The target is flavodoxin from Bacillota.

Target sequence: MVNIIYWSGTGNTEQMAHYIEDGVKAAGEECKVIEVSNATVDDVKNVDKVAFGCPAMGAEELEEGYMRPFMDSVNELLSTKKVAIFGSYEWADGQWIRDWQEELEGFGVKLVDEPLAVYDQPKEDDKEDCEALGKLLANA

Starting binder: QITEEEMRRRLEIFREFLRAEERGLTEEERARYKEAFGGIFFDAAMRDPEKMERKLRERLEELRRQ

Backbone model:
Amino acid sequence: MVNIIYWSGTGNTEQMAHYIEDGVKAAGEECKVIEVSNATVDDVKNVDKVAFGCPAMGAEELEEGYMRPFMDSVNELLSTKKVAIFGSYEWADGQWIRDWQEELEGFGVKLVDEPLAVYDQPKEDDKEDCEALGKLLANA
Amino acid sequence: QITEEEMRRRLEIFREFLRAEERGLTEEERARYKEAFGGIFFDAAMRDPEKMERKLRERLEELRRQ
Repeated sequence: MVNIIYWSGTGNTEQMAHYIEDGVKAAGEECKVIEVSNATVDDVKNVDKVAFGCPAMGAEELEEGYMRPFMDSVNELLSTKKVAIFGSYEWADGQWIRDWQEELEGFGVKLVDEPLAVYDQPKEDDKEDCEALGKLLANA
Repeated sequence: QITEEEMRRRLEIFREFLRAEERGLTEEERARYKEAFGGIFFDAAMRDPEKMERKLRERLEELRRQ
């Protein structure tokens, strides 16, 4: 079982989550995609494999209303799990996702792959990258 | 939300970048374009400039249809 937990403003990160789900299912694993406002700590605690998604916000921080507090509530559970992170961006430095990776590393997490960042709307090449991350996470 | 006008400006700046990259970016030009695009977009553009041009152009076409 792989859970994919995300926040999305314009829908781009949500689309990435569904392409990652397609990759997980293609690898033969069960998968749930959960918008973060509907997620609970048990959605992380009860699985060995989890992906988290959040787009670059204006100040390149995690979304503050839902995603930031959710990560704070689960970060201590993640060191024993297989973890991936992803998100969409527009013209950006990439600070949000590098900081996120560093934060997780501080909790003892080694991501299964480099964070997956996609410019704007995911297109066919991006779909393939998202599906590949899903397969990798399912097989990790 | 990005406007059609701003998207046209971004595409114009990106095409200027492609012409400069084709001639070979100076260190000063590299720093300027990295600052203009942000580092993560700049790195993606250096890796696959045709993909990034296509995504910018397709976004502009979508905005023009709205």

All structures and binding effects described here are inferred by computation, and none has been observed experimentally.

Step 1 makes two swaps in the binder, F to W at position 41 in helix 3 and K to N at position 51 in helix 4. The starting design, which serves as the reference, has no reliable docked position, so neither old residue has known partners. The variant is predicted to bind worse. It cannot be placed reliably either, leaving no contacts to explain why.

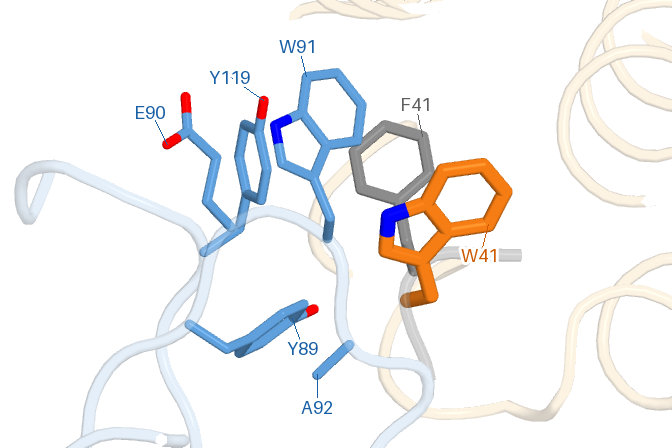
F to W at position 41 near target Y89, W91 and Y119, with the old side chain gray, the new one orange and target residues blue. In every panel, a dashed line is a polar contact in that particular model; some don't hold up in repeat predictions, and the text doesn't count them.

Step 2 tries A to L at position 36 in helix 2 and F to Y at position 41, again without known contacts. These swaps are expected to hurt. Both add bulk, but the docking stays uncertain and the cause is unclear.

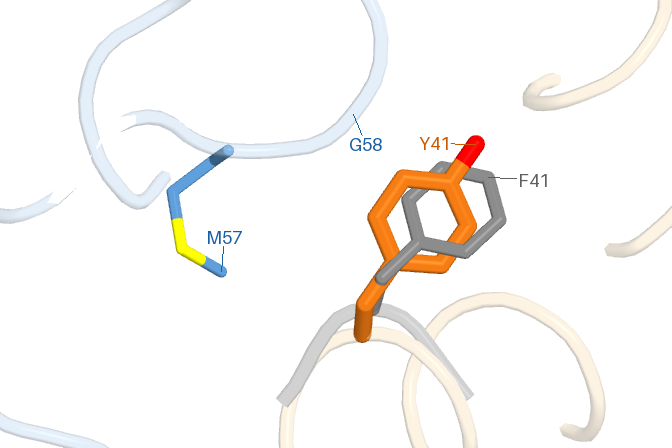
F to Y at position 41 near target M57 and G58, with the old binder overlaid on the new pose.

Step 3 combines R to M at position 10 in helix 1, A to L at 36, F to L at 41 and K to A at 51, none with established partners. The prediction is worse binding, still without a dependable pose. Losing two positive charges may be unhelpful against such an acidic target.

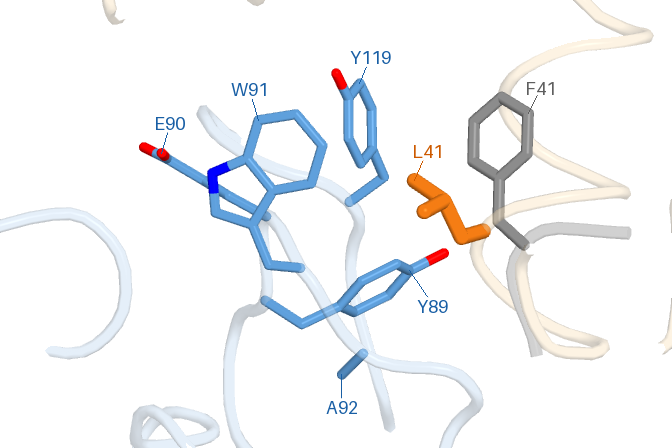
F to L at position 41 near target Y89, W91 and Y119.

Step 4 swaps F to M at position 37 in helix 2 and R to K at 59 in helix 4, where the old contacts are likewise unknown. This design is predicted to bind better and becomes the reference. It has a well-defined pose, with binder M37 resting against target W91 and binder K59 just grazing target D120. Flexible methionine may fit beside the tryptophan more easily than a rigid ring, though the two swaps are not tested separately.

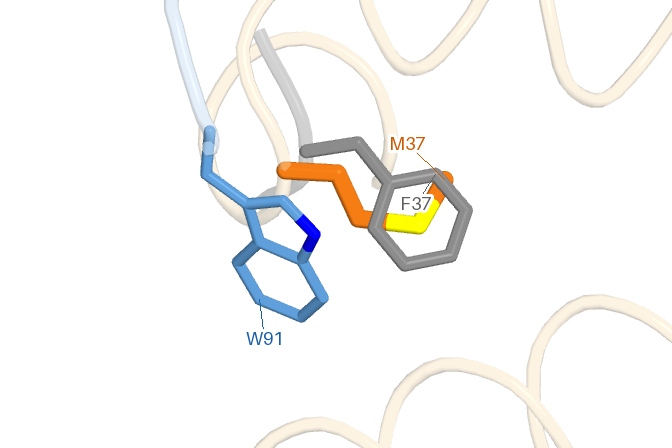
F to M at position 37 beside target W91.

Step 5 brings G to F at position 39 in helix 3 and K to E at 51. The glycine's backbone hydrogen-bonds to target A92 and D93, and the lysine forms a salt bridge with target D126. The pair is expected to hurt, and the binder loses its defined placement. A ring could crowd the close backbone approach, while glutamate could repel the aspartate.

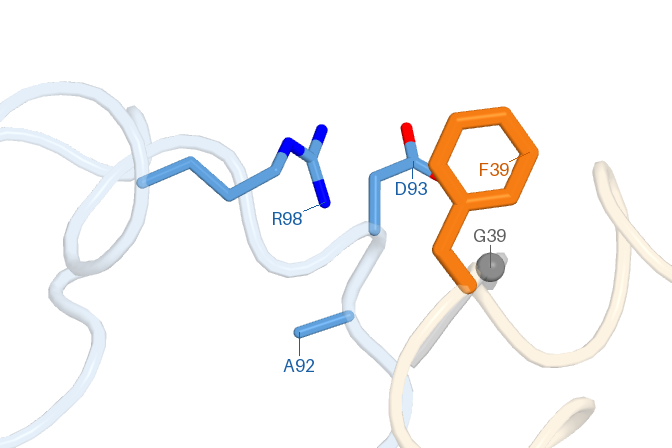
G to F at position 39 near target A92, D93 and R98, overlaid on the earlier pose.

Step 6 has K to R at position 34, M to F at 37, I to D at 40 and K to E at 51. Binder K34 has no lasting contact, M37 leans on target W91, and K51 pairs with target D126. Binder I40 nestles among target Y89, A92, D93, G94 and W96, with backbone hydrogen bonds to A92 and D93. The variant is predicted to bind far worse. No trustworthy pose remains. Putting a charge into a partly aromatic pocket is one plausible cause among several.

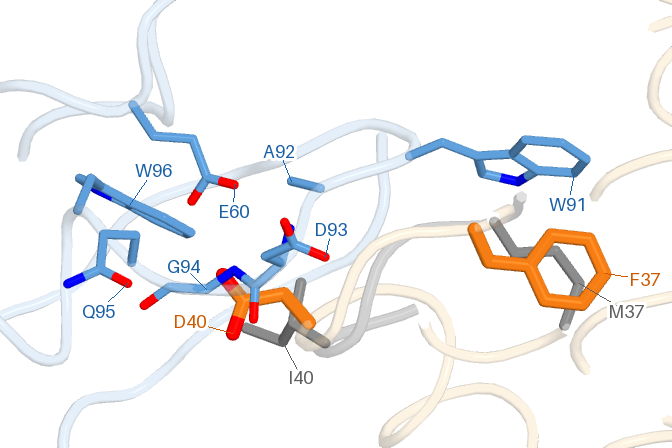
I to D at position 40 and M to F at 37 near target W91, A92, D93 and W96, overlaid on the earlier pose.

Step 7 tests M to Q at position 37 and K to Y at 51, replacing the residues that meet target W91 and D126, respectively. Much worse binding is predicted, and the docking becomes uncertain. Glutamine is more polar than methionine and tyrosine cannot form a salt bridge, so both a nonpolar contact and a charge pair may suffer.

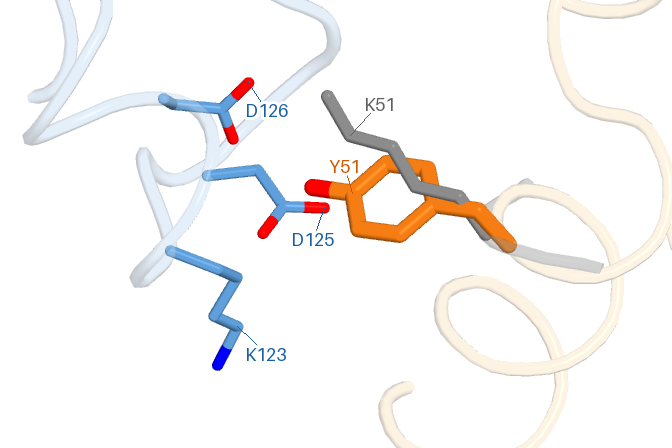
K to Y at position 51 near target K123, D125 and D126, overlaid on the earlier pose.

Step 8 is a single swap, G to P at position 38, in a binder loop that only brushes target A92 and D93. It is expected to hurt, and it leaves no reliable pose. Proline restricts the backbone, which probably disturbs the turn that positions the neighboring hydrogen bonds.

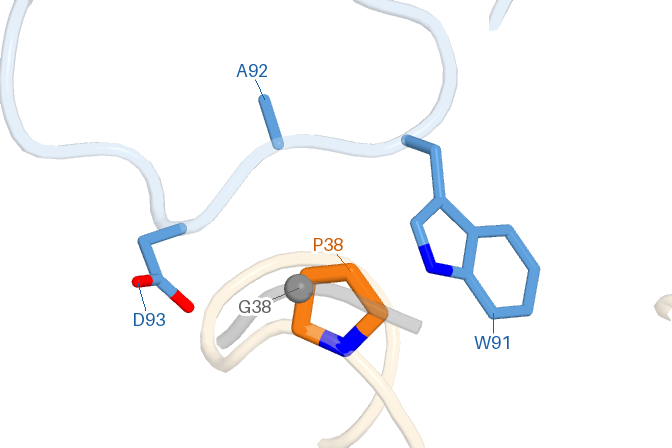
G to P at position 38 near target W91, A92 and D93.

Step 9 makes I to F at position 13, A to L at 44, M to F at 52 and K to R at 55. Binder I13 touches target W91, A44 skims target Y89, and M52 lies against target Y119. Binder K55 hydrogen-bonds to the backbone of target Y119 and Q121, contacts Y119 and K123, and forms a salt bridge with D126. This combination is predicted to bind far worse, with no settled placement. Every replacement is larger, which suggests crowding without identifying a culprit.

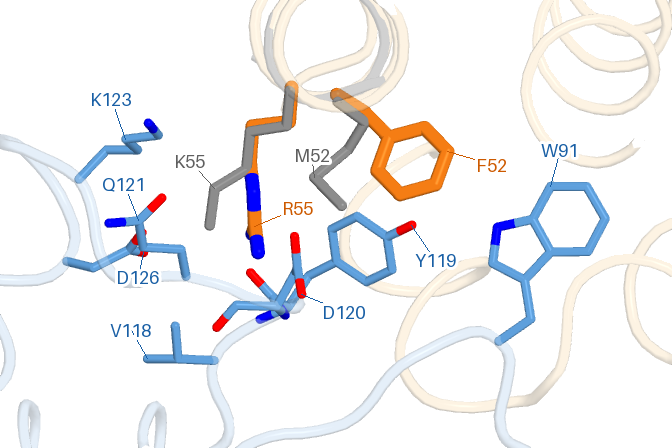
K to R at position 55 and M to F at 52 near target Y119, Q121, K123 and D126, overlaid on the earlier pose.

Step 10 pairs A to E at position 36, which hardly reaches target W91, with I to L at 40, which sits in the pocket by target Y89 and W96. The swaps are expected to help, and both carry into a new reference. Binder E36 now lies against W91. Binder L40 keeps the backbone bonds and pocket contacts, except for packing against A92. A backbone bond to target A92 is lost at binder G39 and gained at M37, while binder K59 forms a salt bridge with target D120. The gain may come from this reseating, and neither swap can claim it alone.

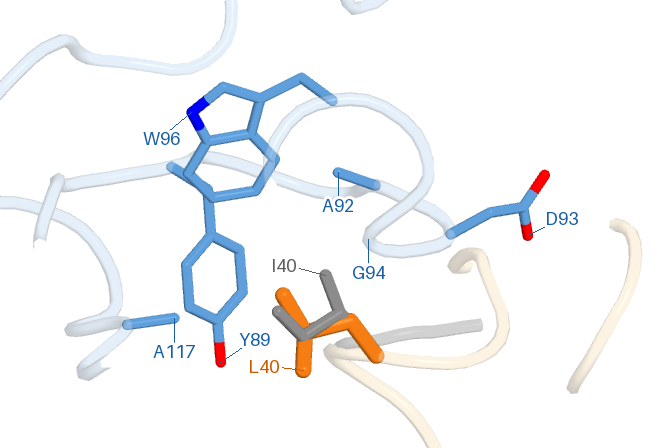
I to L at position 40 among target Y89, A92, D93, G94 and W96.

Step 11 tries E to I at position 36, against target W91, and K to L at 55, which bonds to the backbone of target Y119 and Q121 and pairs with D126. Predicted binding is about the same, so the reference stays. Binder I36 still touches W91, and L55 contacts target Y119 and K123 without the polar bonds. Binder K51 loses its bridge to D126 and binder L56 leaves Y119, but binder D48 no longer crowds the like-charged target D125. Nonpolar contact and reduced repulsion may offset the losses.

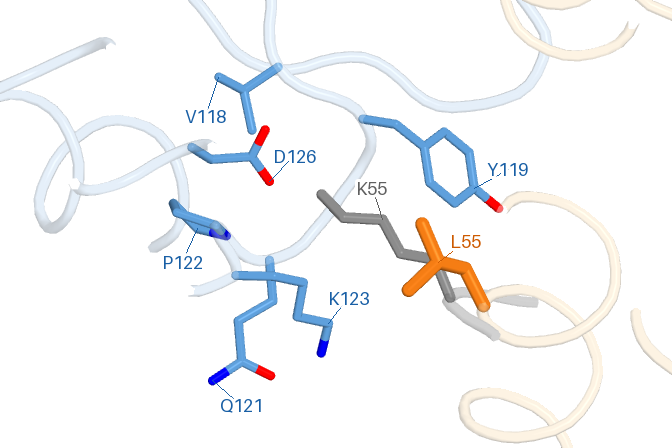
K to L at position 55 near target Y119, Q121, K123 and D126.

Step 12 swaps I to Y at position 2 and R to V at 10. The isoleucine only grazes target E90, whereas the arginine forms a salt bridge with E90 and lies against target W91. The result is predicted to bind far worse and cannot be docked with confidence. Short, neutral valine can do neither of arginine's jobs well, making it the likelier cause, although the tyrosine may contribute.

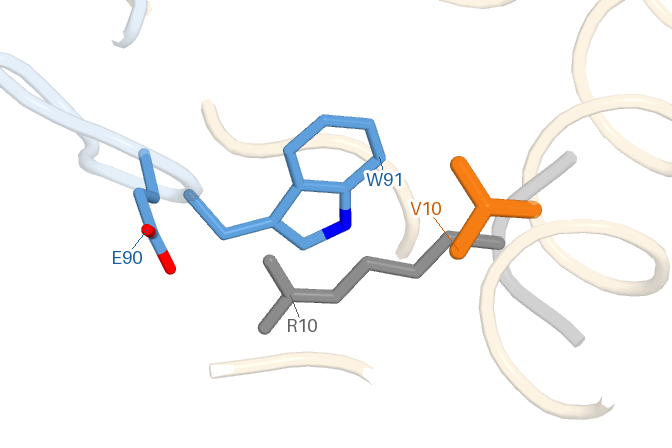
R to V at position 10 near target E90 and W91.

Step 13 changes D to T at position 43, a helix 3 site with no persistent target contact. This swap is expected to help, and the reference takes it on. Threonine makes no lasting contact either, and the bridge from binder K59 to target D120 disappears, so the contacts do not explain the gain. Removing a negative charge may ease longer-range repulsion.

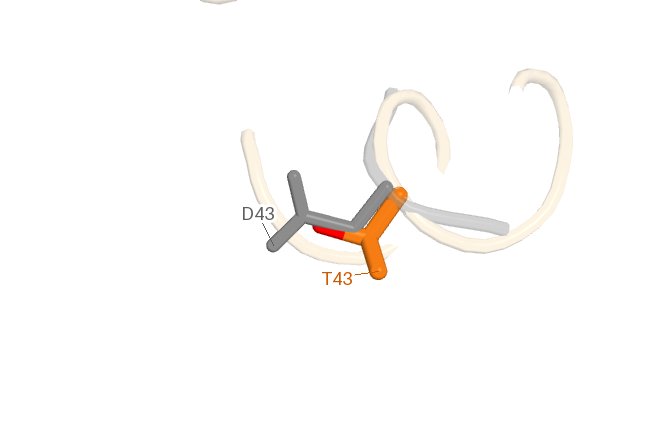
D to T at position 43, with no target residue close enough to draw.

Step 14 combines E to V at position 4, R to K at 15, E to K at 21 and K to E at 34. The first three, in helix 1, have no regular partner, and binder K34 just brushes target D93. Better binding is predicted, and all four enter the reference. None of the new residues holds a contact, but binder K59 regains its bridge to target D120. The effect seems indirect, perhaps through a slightly more positive overall charge.

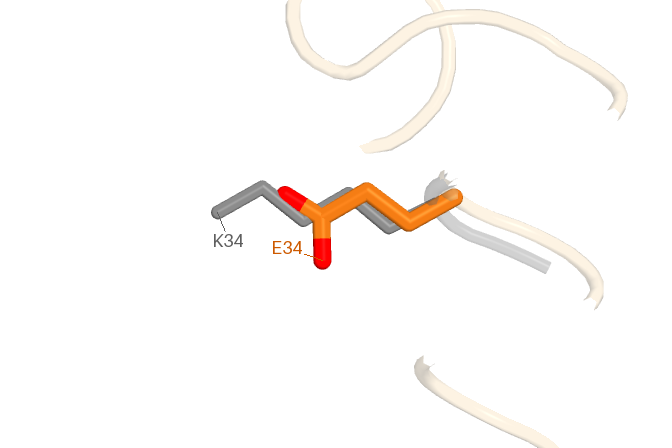
K to E at position 34, with no target residue within drawing range.

Step 15 is D to H at position 48, a binder loop residue close to the like-charged target D125. The variant is predicted to bind worse. Histidine removes that repulsion and makes no lasting target contact, so the interface offers no explanation. The aspartate may help the binder's own structure at the start of helix 4.

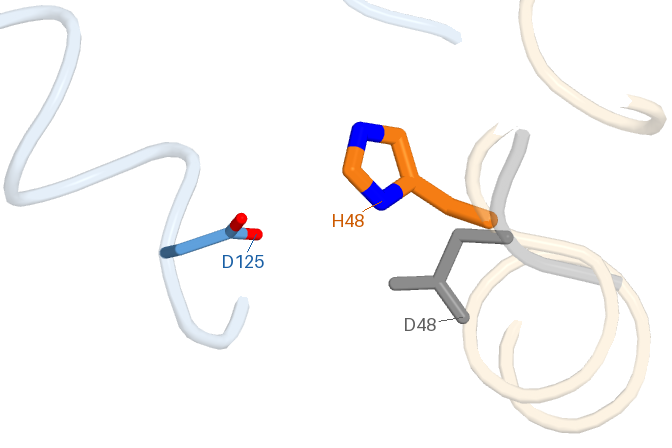
D to H at position 48 near target D125.

Step 16 makes G to S at position 38, L to D at 40, K to A at 55 and E to D at 58. Binder G38 skims target A92 and D93, L40 fills the pocket by target Y89 and W96, K55 engages target Y119, Q121 and D126, and E58 pairs with target K123. Together the swaps are expected to hurt badly, and the pose becomes unreliable. As in step 6, aspartate in the pocket is a suspect, but it again comes with other changes.

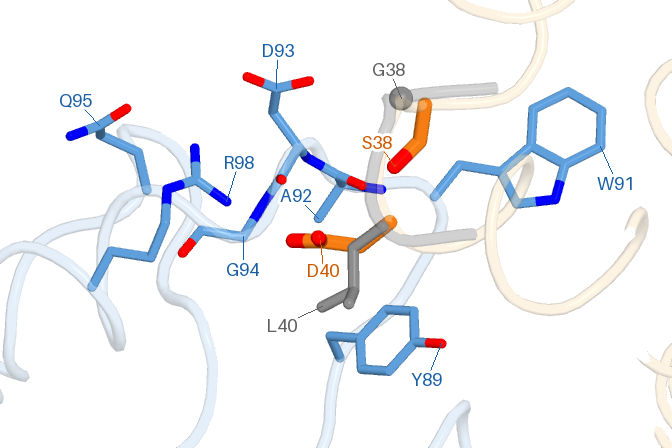
L to D at position 40 and G to S at 38 near target Y89, A92, D93 and G94, overlaid on the earlier pose.

Step 17 tests M to V at position 37, which rests on target W91 and forms a backbone bond with target A92. The prediction is worse binding. Valine keeps both interactions, but binder F41 loses touch with target Y89 and binder K59 with target D120. A short, branched side chain may seat the binder differently than flexible methionine does.

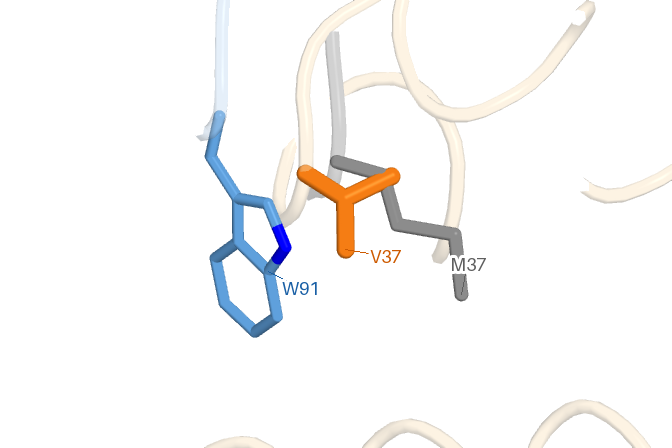
M to V at position 37 beside target W91.

Step 18 pairs G to A at position 39, whose backbone bonds to target D93, with D to E at 48, near target D125. This design is predicted to bind far worse. The backbone bond and the like-charge approach both persist. Binder K55 gains contact with target K123, while binder K51 loses a salt bridge to D125. These modest shifts hardly explain so large a drop. Alanine may strain a backbone suited to glycine, or glutamate may unsettle the loop.

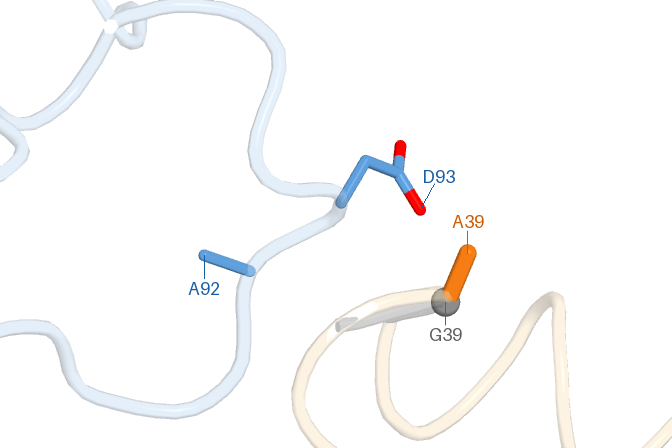
G to A at position 39 near target A92 and D93.

Step 19 swaps K to R at position 59, where the lysine pairs with target D120. Predicted binding is essentially unchanged, and the reference keeps lysine. Arginine bridges to target E90 as well as D120, and binder E62 gains a hydrogen bond to target Q121. The extra polar contacts may only repay the cost of displacing water.

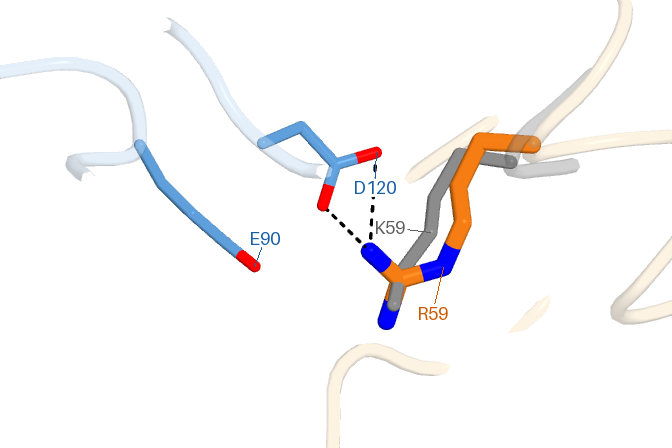
K to R at position 59 near target E90 and D120.

The best design overall is the reference from step 14, carrying the swaps from steps 4, 10, 13 and 14. It has a confidently modelled interface and is predicted to bind far better than the start.

Final binder: QITVEEMRRRLEIFKEFLRAKERGLTEEERARYEEEMGGLFFTAAMRDPEKMERKLREKLEELRRQ

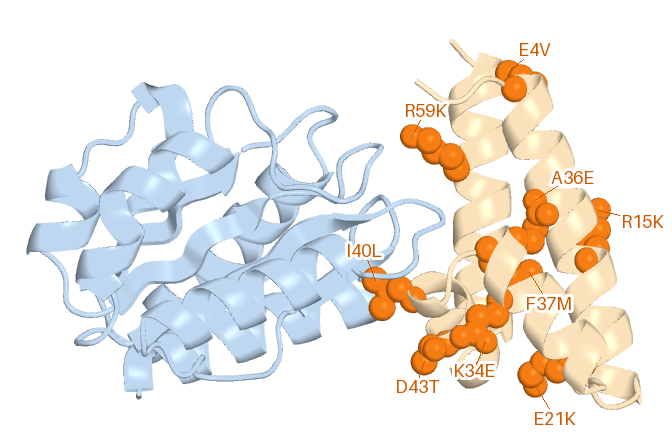
The final complex, with the target pale blue, the binder pale orange and side chains that differ from the start as orange spheres.

For this target, the predictions favor nonpolar contact around its aromatic residues. Binder I13 and flexible M37 meet target W91, L40 fills the pocket by target Y89 and W96, and F41 spans target Y89, W91 and Y119, with M52 and L56 also on Y119. The binder's backbone at 37 and 39 to 41 hydrogen-bonds to target A92 and D93, and glycine is the favored choice at 38 and 39.

Around that core, the predictions favor long, complementary charges: binder R10 against target E90, K51 against D125 and D126, E58 against K123, and lysine or arginine at 59 against D120. Binder K55 also pairs with D126, though leucine is tolerated there alongside isoleucine at 36. Binder D48 is worth keeping despite its acidic neighbor.

The clearest swaps to avoid, each predicted to hurt on its own, are valine at 37, proline at 38 and histidine at 48. Evidence from combined swaps also argues against aspartate at 40, removing the positive charge at 10 or 51, and enlarging several interface side chains at once.